The surface we want to cover belongs to an antibiotic biosynthesis monooxygenase from the FCB group of bacteria. It is built from strands, neighbouring helices and a loop, with phenylalanines and methionines lying among histidines and charged side chains.

Here is the target: MFVFISHLTVPPADHADLERHFRERSGLVDDFPGFLYLQLLRPQAGGATHTFLTAWESREAFRRYMRSREHAVSHAREPGEIMGRTEVRHEAYEVLMDSRRPAAWMP

And here is our starting minibinder, 66 residues long: QRLSRRERRIRELAFQYGIRFFELAEEAKAAGARNPREILALVRRKAPFDPEYWAAFKQYVRLQEQ

Computed backbone of the complex, before any changes:
């Protein structure tokens, strides 16, 4: 199991616009083979950075999506105002334990 | 906001292509790059880039790998 995290930083005045951008997402990833789930997380205690977490059966499933038409369609030519005001950083993780996962997560 | 058109365009590209930028930087590190300068040098040798795409990648690497 593989987790890819996007850290999305915008001024506080833009938090609602950033959240709307993700609420209105195409959703093409939802049925992509090897995709498990995603979460958009709002910072607490006055934090400035949202977390967009995606979970995958494997790093290879993630890479297949990144090379796919579904990804290209979702991201091609979407220069919304919020993208130009958003600073992004990423982290990648191998998942060692997930309490919802039985001993074998492979389909 | 107060960002220039170029600065907004660079951020748009980093948002849009950030995952590919992440993979390019990780490939460079796996190939032996130890810092942002070495990452940029290795990636530049592999392929020609659109000037805006290259500017966005440079900004991404500086933020991501600092």
């Amino acid at each position: 199991m593989f987790v890819f995290i996007s850290h999305l930083t915008v001024p506080p005045a833009d938090h609602a616009d950033l959240e709307r951008h993700f609420r209105e997402r195409s959703g093409l990833v939802d049925d992509f083979p090897g995709f498990l789930y995603l979460q958009l997380l709002r910072p607490q205690a006055g934090g400035a950075t949202h977390t967009f977490l995606t979970a995958w059966e494997s790093r290879e499933a993630f890479r297949r999506y990144m090379r796919s038409r579904e990804h290209a369609v979702s991201h091609a030519r979407e220069p919304g105002e919020i993208m130009g005001r958003t600073e992004v950083r990423h982290e990648a993780y191998e998942v060692l334990m997930d309490s919802r996962r039985p001993a074998a997560w492979m389909p | 906001q107060r960002l220039s058109r170029r600065e907004r365009r660079i951020r748009e590209l980093a948002f849009q292509y950030g995952i590919r930028f992440f993979e390019l930087a990780e490939e460079a590190k796996a190939a032996g790059a130890r810092n942002p300068r070495e990452i940029l040098a290795l990636v530049r040798r592999k392929a020609p880039f659109d000037p805006e795409y290259w500017a966005a990648f440079k900004q991404y690497v500086r933020l991501q790998e600092q």

The binder's first helix lays F15, I19 and F22 against largely hydrophobic parts of the target, while its third helix brings Y60, L63 and Q64 to the target strand running from E87 to H90. Nothing here is measured; every structure and outcome is a model's prediction. Each round mutates the best design so far, the parent, and is judged against it.

We begin with R8S, in the first helix, where the arginine rests against target G84. The variant ranks worse. It cannot be placed reliably on the target, so we can only suppose that serine is too short to replace that contact.

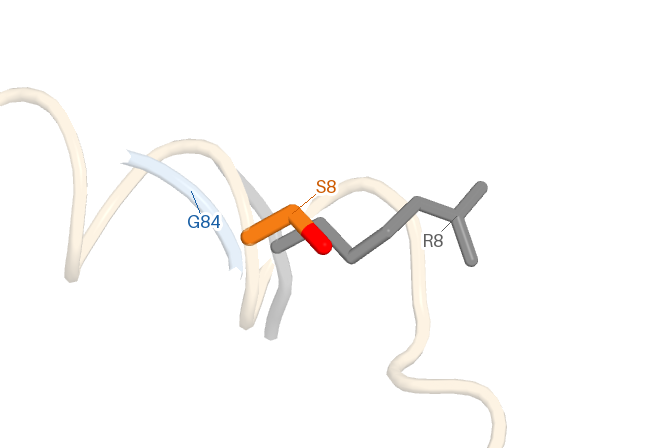
R8S beside target G84, with the old side chain in gray, the new one in orange and the target in blue. In every panel, a dashed line is a polar contact in that particular model; the text counts only contacts that most of the models share.

Round two is I19N. The isoleucine sits against target F4, F62 and M66. The predicted effect is strongly negative, and no dependable complex emerges. A likely reason is the cost of burying a polar amide among side chains that offer it no good hydrogen bonds.

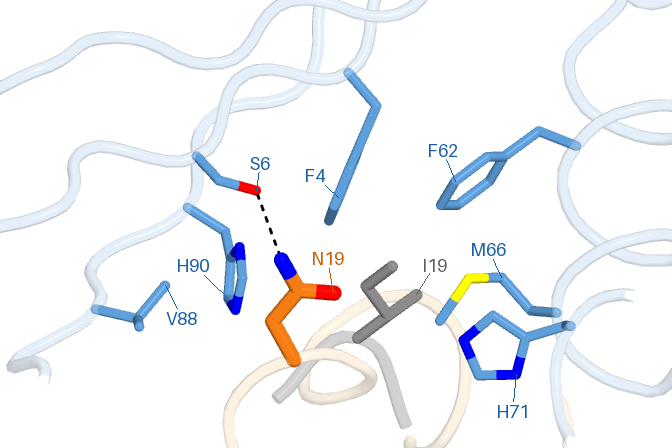
I19N near target F4, F62 and M66.

Next comes F15W+L63V. Binder F15 nestles among target L8, F22, M83, T86 and V88, and L63 leans on target E87. The ranking hardly moves, so we keep the parent. Tryptophan trades T86 and V88 for target H75, while valine reaches target R89 as well as E87. Position 15 apparently has room for a larger ring.

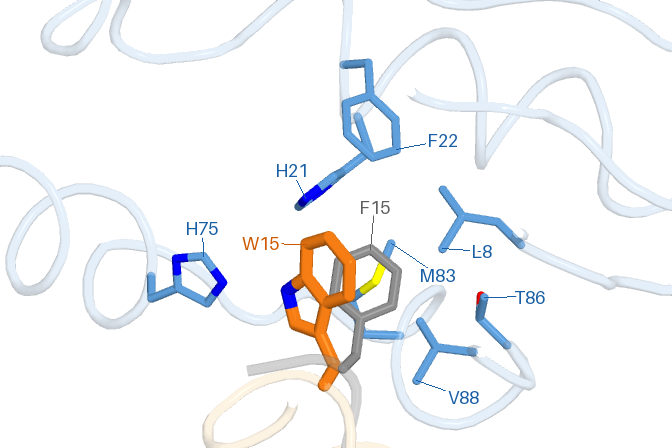
F15W among target L8, F22, H75 and M83.

In round four, Q16K replaces a glutamine that hydrogen-bonds to the backbone of target H75. Predicted binding is essentially unchanged, and the parent stays. Lysine only grazes H75, which suggests that this bond contributes little here.

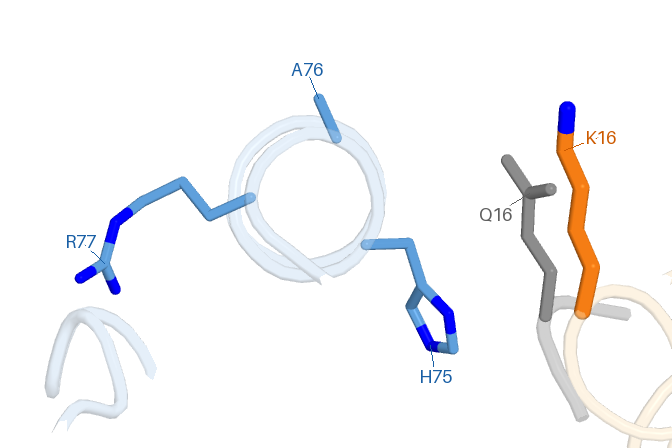
Q16K beside target H75, A76 and R77.

Now take F22M+L63Y. The binder's F22 lies on target F4, H90 and A92, and L63 on target E87. This is a large predicted loss, with no trustworthy placement. Methionine may cover the strands less well than a flat ring, or tyrosine may be too bulky; we cannot separate the two.

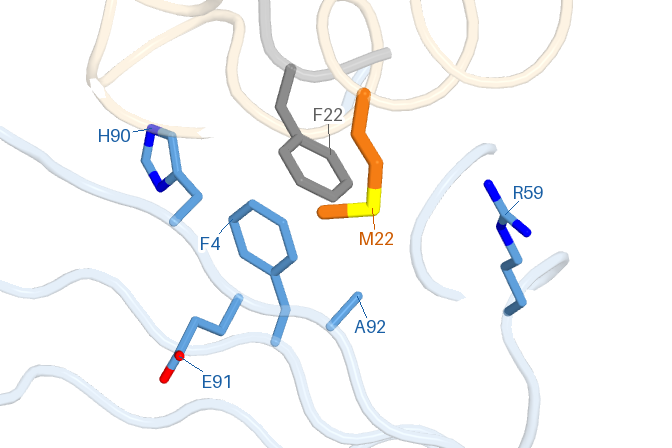
Binder F22M near target F4, H90 and A92.

Round six, I19P, returns to the isoleucine touching target F4, F62 and M66. The mutation is predicted to strengthen binding, and this becomes the parent. Proline keeps F4 and M66, while binder E23 picks up F62 and a salt bridge to target R59; binder F15 lets go of target L8. Proline usually disturbs a helix, but it is nonpolar where asparagine is polar, and it may let this helix settle differently.

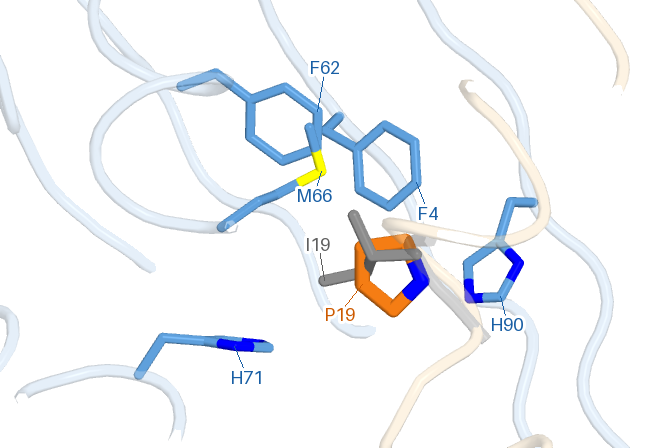
I19P near target F4, F62 and M66.

On that background we try F15L+Q16T+Q64E. Binder F15 now touches target H21, F22, M83, T86 and V88, Q16 rests on target H75, and Q64 hydrogen-bonds to the backbone of target H90. The variant ranks far worse, and its position on the target is uncertain. Losing the ring, branching the side chain at 16 or putting a charge beside the backbone could each contribute.

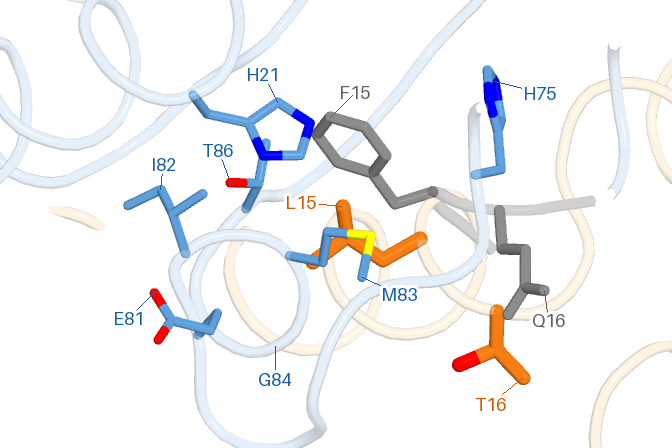
F15L+Q16T laid onto the parent's pose, near target H21, H75 and M83.

Round eight, F15Y+Q16K, changes the same phenylalanine in its hydrophobic pocket and the glutamine on target H75. The pair is predicted to destabilize the complex severely, leaving no reliable contacts to read. Since lysine alone is neutral in the starting design, suspicion falls on tyrosine's hydroxyl, although the parent has changed in between.

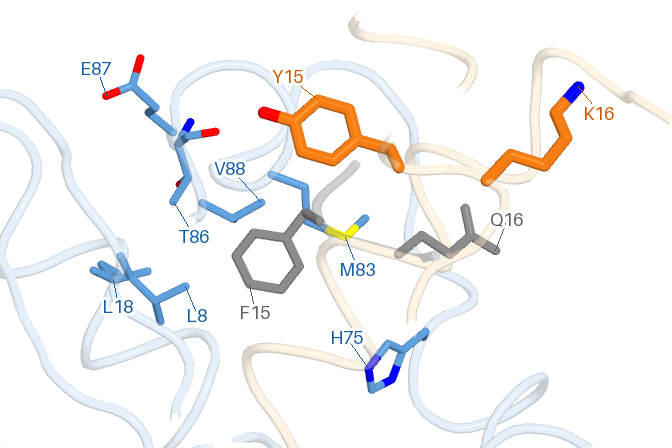
F15Y+Q16K superimposed on the parent's pose, near target L8, H75 and M83.

Then we have Q16K+L63V+Q64N. Q16 touches target H75, L63 touches target E87 and bonds through its backbone to target R89, and Q64 holds the backbone of target H90. The result is a predicted loss. All three new residues make hydrogen bonds, and binder R11 gains a salt bridge to E87. However, binder Y60 loses target V88 and its bond to H90, and binder F22 leaves H90 too. Perhaps the shorter side chains shift the third helix on the strand.

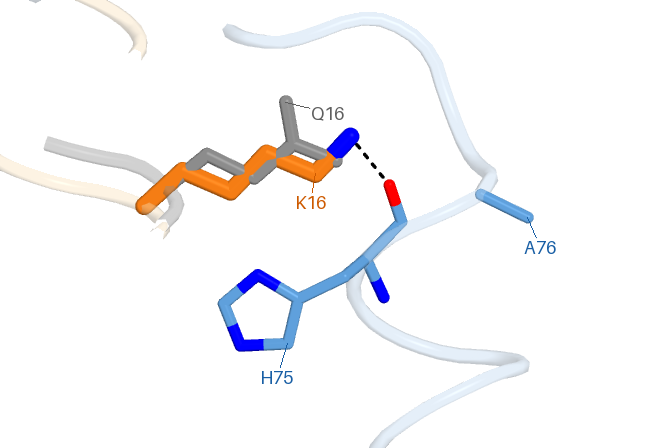
Q16K beside target H75 and A76.

Round ten is F15R+F22Y+Y60G. Binder F15 fills the pocket by target M83, binder F22 covers target F4 and H90 through A92, and Y60 lies on target V88 while hydrogen-bonding to H90. Binding is predicted to weaken greatly, and no credible arrangement appears. A buried charge is one plausible cause; another is glycine, which removes a whole side chain and tends to loosen helices.

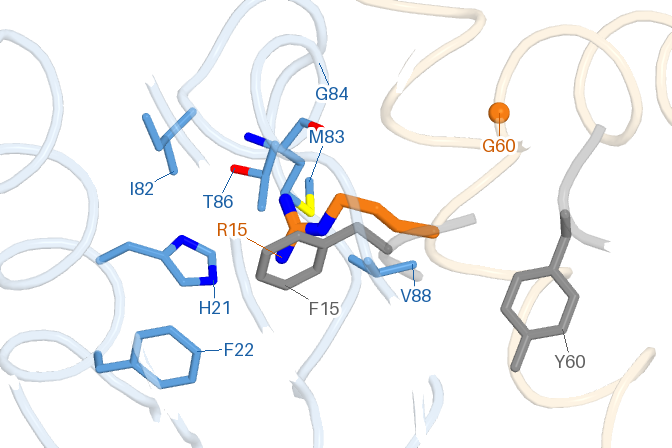
F15R+Y60G laid onto the parent's pose, near target F22, M83 and V88.

With F15M+G18Q+Y60G, we revisit two of those rings, along with a first-helix glycine that just brushes target H90. This ranks far worse, without a dependable placement. The missing aromatics may explain it, though glutamine could also crowd the space that glycine leaves open.

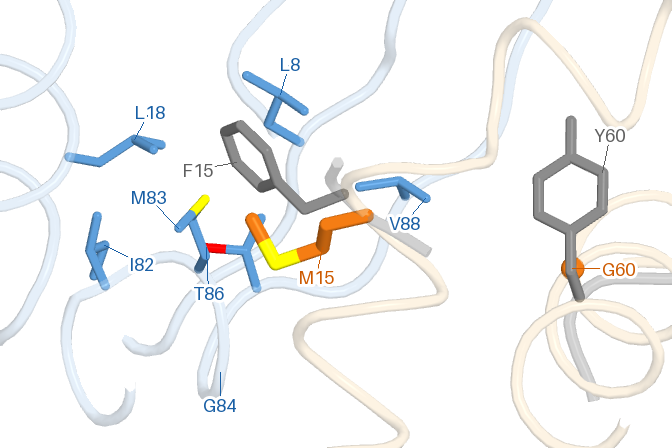
F15M+Y60G overlaid on the parent's pose, near target L8, M83 and V88.

Round twelve, F15Y+N35T, pairs the pocket phenylalanine with a binder loop residue that has no lasting contact with the target. We get a large predicted loss and an unresolved interface. The hydroxyl again looks like a poor fit in this setting, but an effect on the binder's loop cannot be excluded.

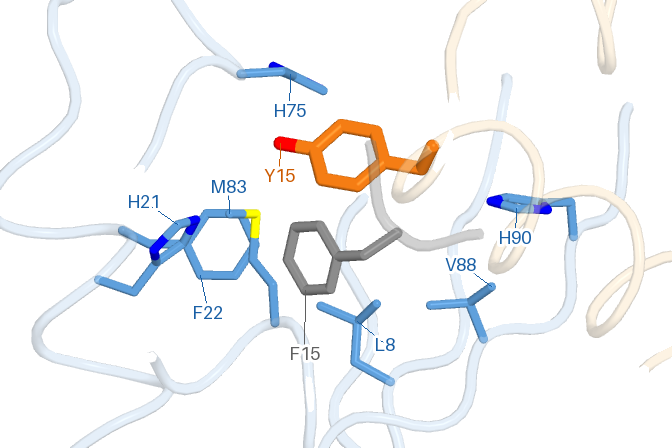
F15Y laid onto the parent's pose, among target L8, F22, M83 and V88.

Now consider E12Q+F15Y. Binder E12, about a helical turn from F15, shares its contact with target M83. The predicted effect is neutral, and the parent stays. Q12 adds target G84, while Y15 touches target P79 and M83 and leaves the rest of the pocket. Binder R11 gains a salt bridge to target E87, and E23 loses target F62. Removing the charge at 12 may help the interface accommodate tyrosine.

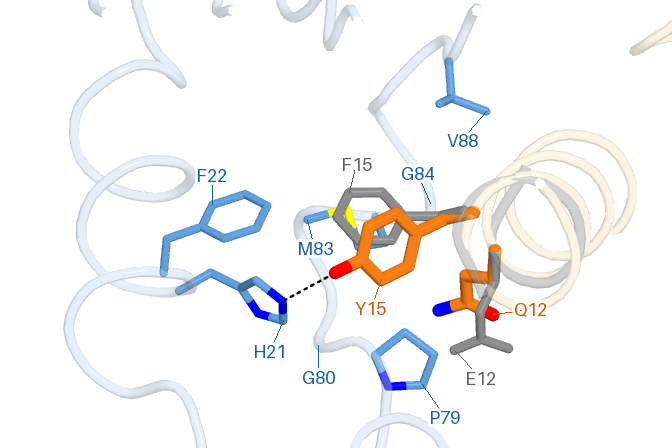
E12Q+F15Y near target P79, G80, M83 and G84.

Round fourteen is Q16K+Q59H. Q16 rests on target H75, while Q59, in the binder's third helix, has no consistent partner. The pair is predicted to stabilize the complex, and both mutations join I19P in the parent. H59 hydrogen-bonds to target E87, which also forms a salt bridge with binder R11. K16 bonds to the H75 backbone and touches target M83. Holding E87 from both helices is an appealing explanation, but histidine is not tested alone.

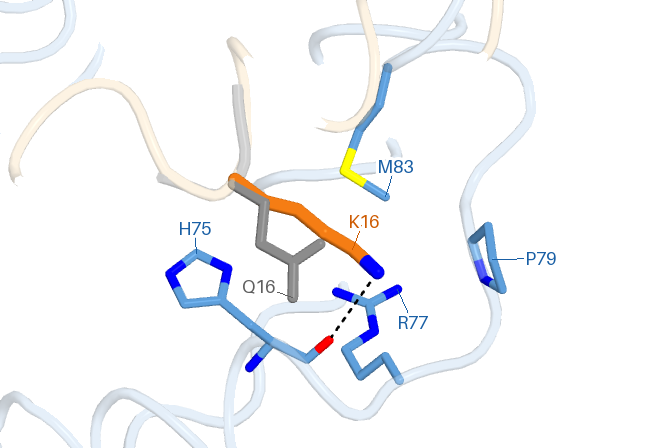
Q16K near target H75, P79 and M83.

From there we make E23P+L63R. Binder E23 forms salt bridges with target R59 and R63, and binder L63 lies against target E87. The predicted effect is sharply negative, with no convincing bound structure. Proline here removes a well-paired charge and may distort the helix, though the new arginine could share the blame.

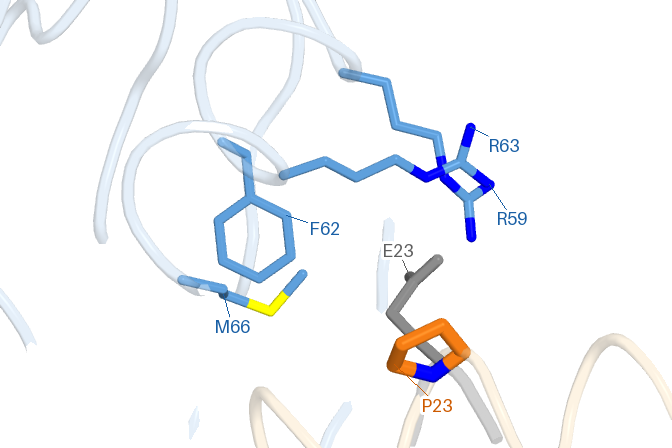
E23P near target R59, F62 and R63.

Round sixteen combines E12Q+F15Y+L63V. E12 touches target M83, F15 sits among target L8, H21, F22, M83, T86 and V88, and L63 meets target E87. This brings a predicted gain, and we carry all three forward. Q12 spreads over target P79, M83 and G84 and hydrogen-bonds to the backbone of target G80. Y15 keeps L8 and M83, V63 moves to target R89, and binder K16 shifts from M83 to P79. A closer fit to this loop may outweigh the lost pocket contacts, but the credit belongs to the combination.

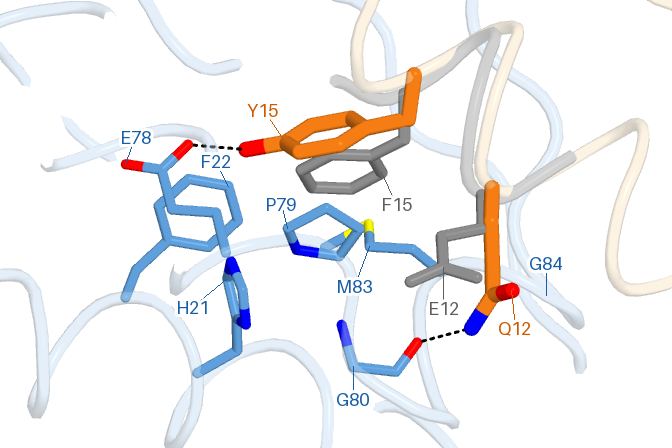
E12Q+F15Y beside target P79, G80 and M83.

Next is R8W+E23M. Binder R8 rests on target G84, and E23 pairs with target R59 and R63. The variant is predicted to weaken binding. Tryptophan keeps G84 and bonds to the backbone of target E81, but methionine only skims R63, and binder K16 loses target H75. The broken salt bridges probably cost more than the new contacts return.

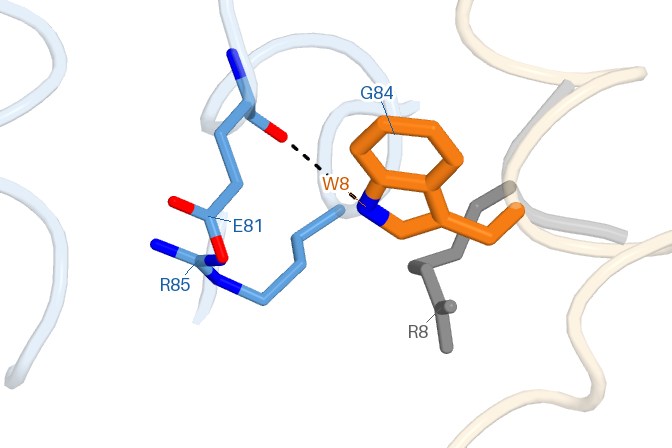
R8W near target E81, G84 and R85.

Round eighteen, Q64Y, replaces the glutamine bonded to the backbone of target H90. It ranks worse. Tyrosine loses that bond and scarcely reaches target R89, and binder V63 slips off R89 as well. This strand seems to suit a slender amide better than a bulky ring.

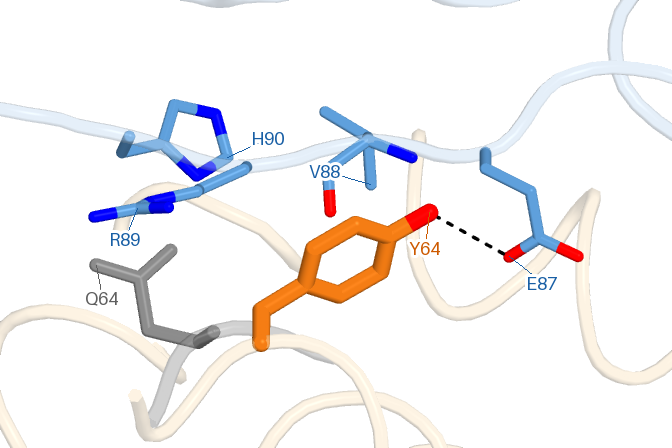
Q64Y beside target R89 and H90.

The best design is therefore the one from round sixteen, E12Q+F15Y+Q16K+I19P+Q59H+L63V. It ranks far better than the start, and its interface is modelled with confidence.

Here is its sequence: QRLSRRERRIRQLAYKYGPRFFELAEEAKAAGARNPREILALVRRKAPFDPEYWAAFKHYVRVQEQ

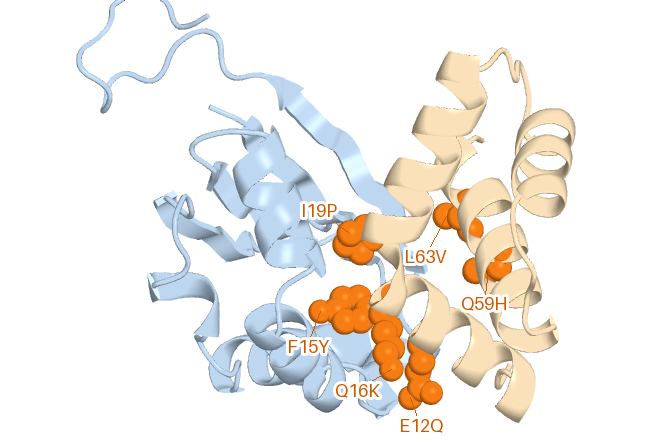
The whole final complex, with the target in pale blue, the binder in pale orange and the side chains that differ from the start as orange spheres.

So what does this target want? At the hydrophobic centre, the predictions favor a compact nonpolar residue at binder position 19, against target F4 and M66, with proline ahead of isoleucine. They favor an aromatic at 15 beside target M83, though tyrosine holds up only in designs that also carry Q12, which can engage the loop at target P79 and G80. The best design also keeps binder F22 and Y60 around target H90; their replacements fare badly, but always alongside other mutations.

Around that centre, the predictions favor matched polar partners: glutamate at binder position 23 for target R59 and R63, binder R11 and H59 for target E87, and glutamine at 64 for the H90 backbone. Arginine is preferred at 8, glutamine or lysine can serve at 16, and leucine or valine at 63. They argue against asparagine at 19, serine at 8 and tyrosine at 64 and, less directly, against stripping out the aromatic rings, removing the charge at 23 or putting a large side chain at 63.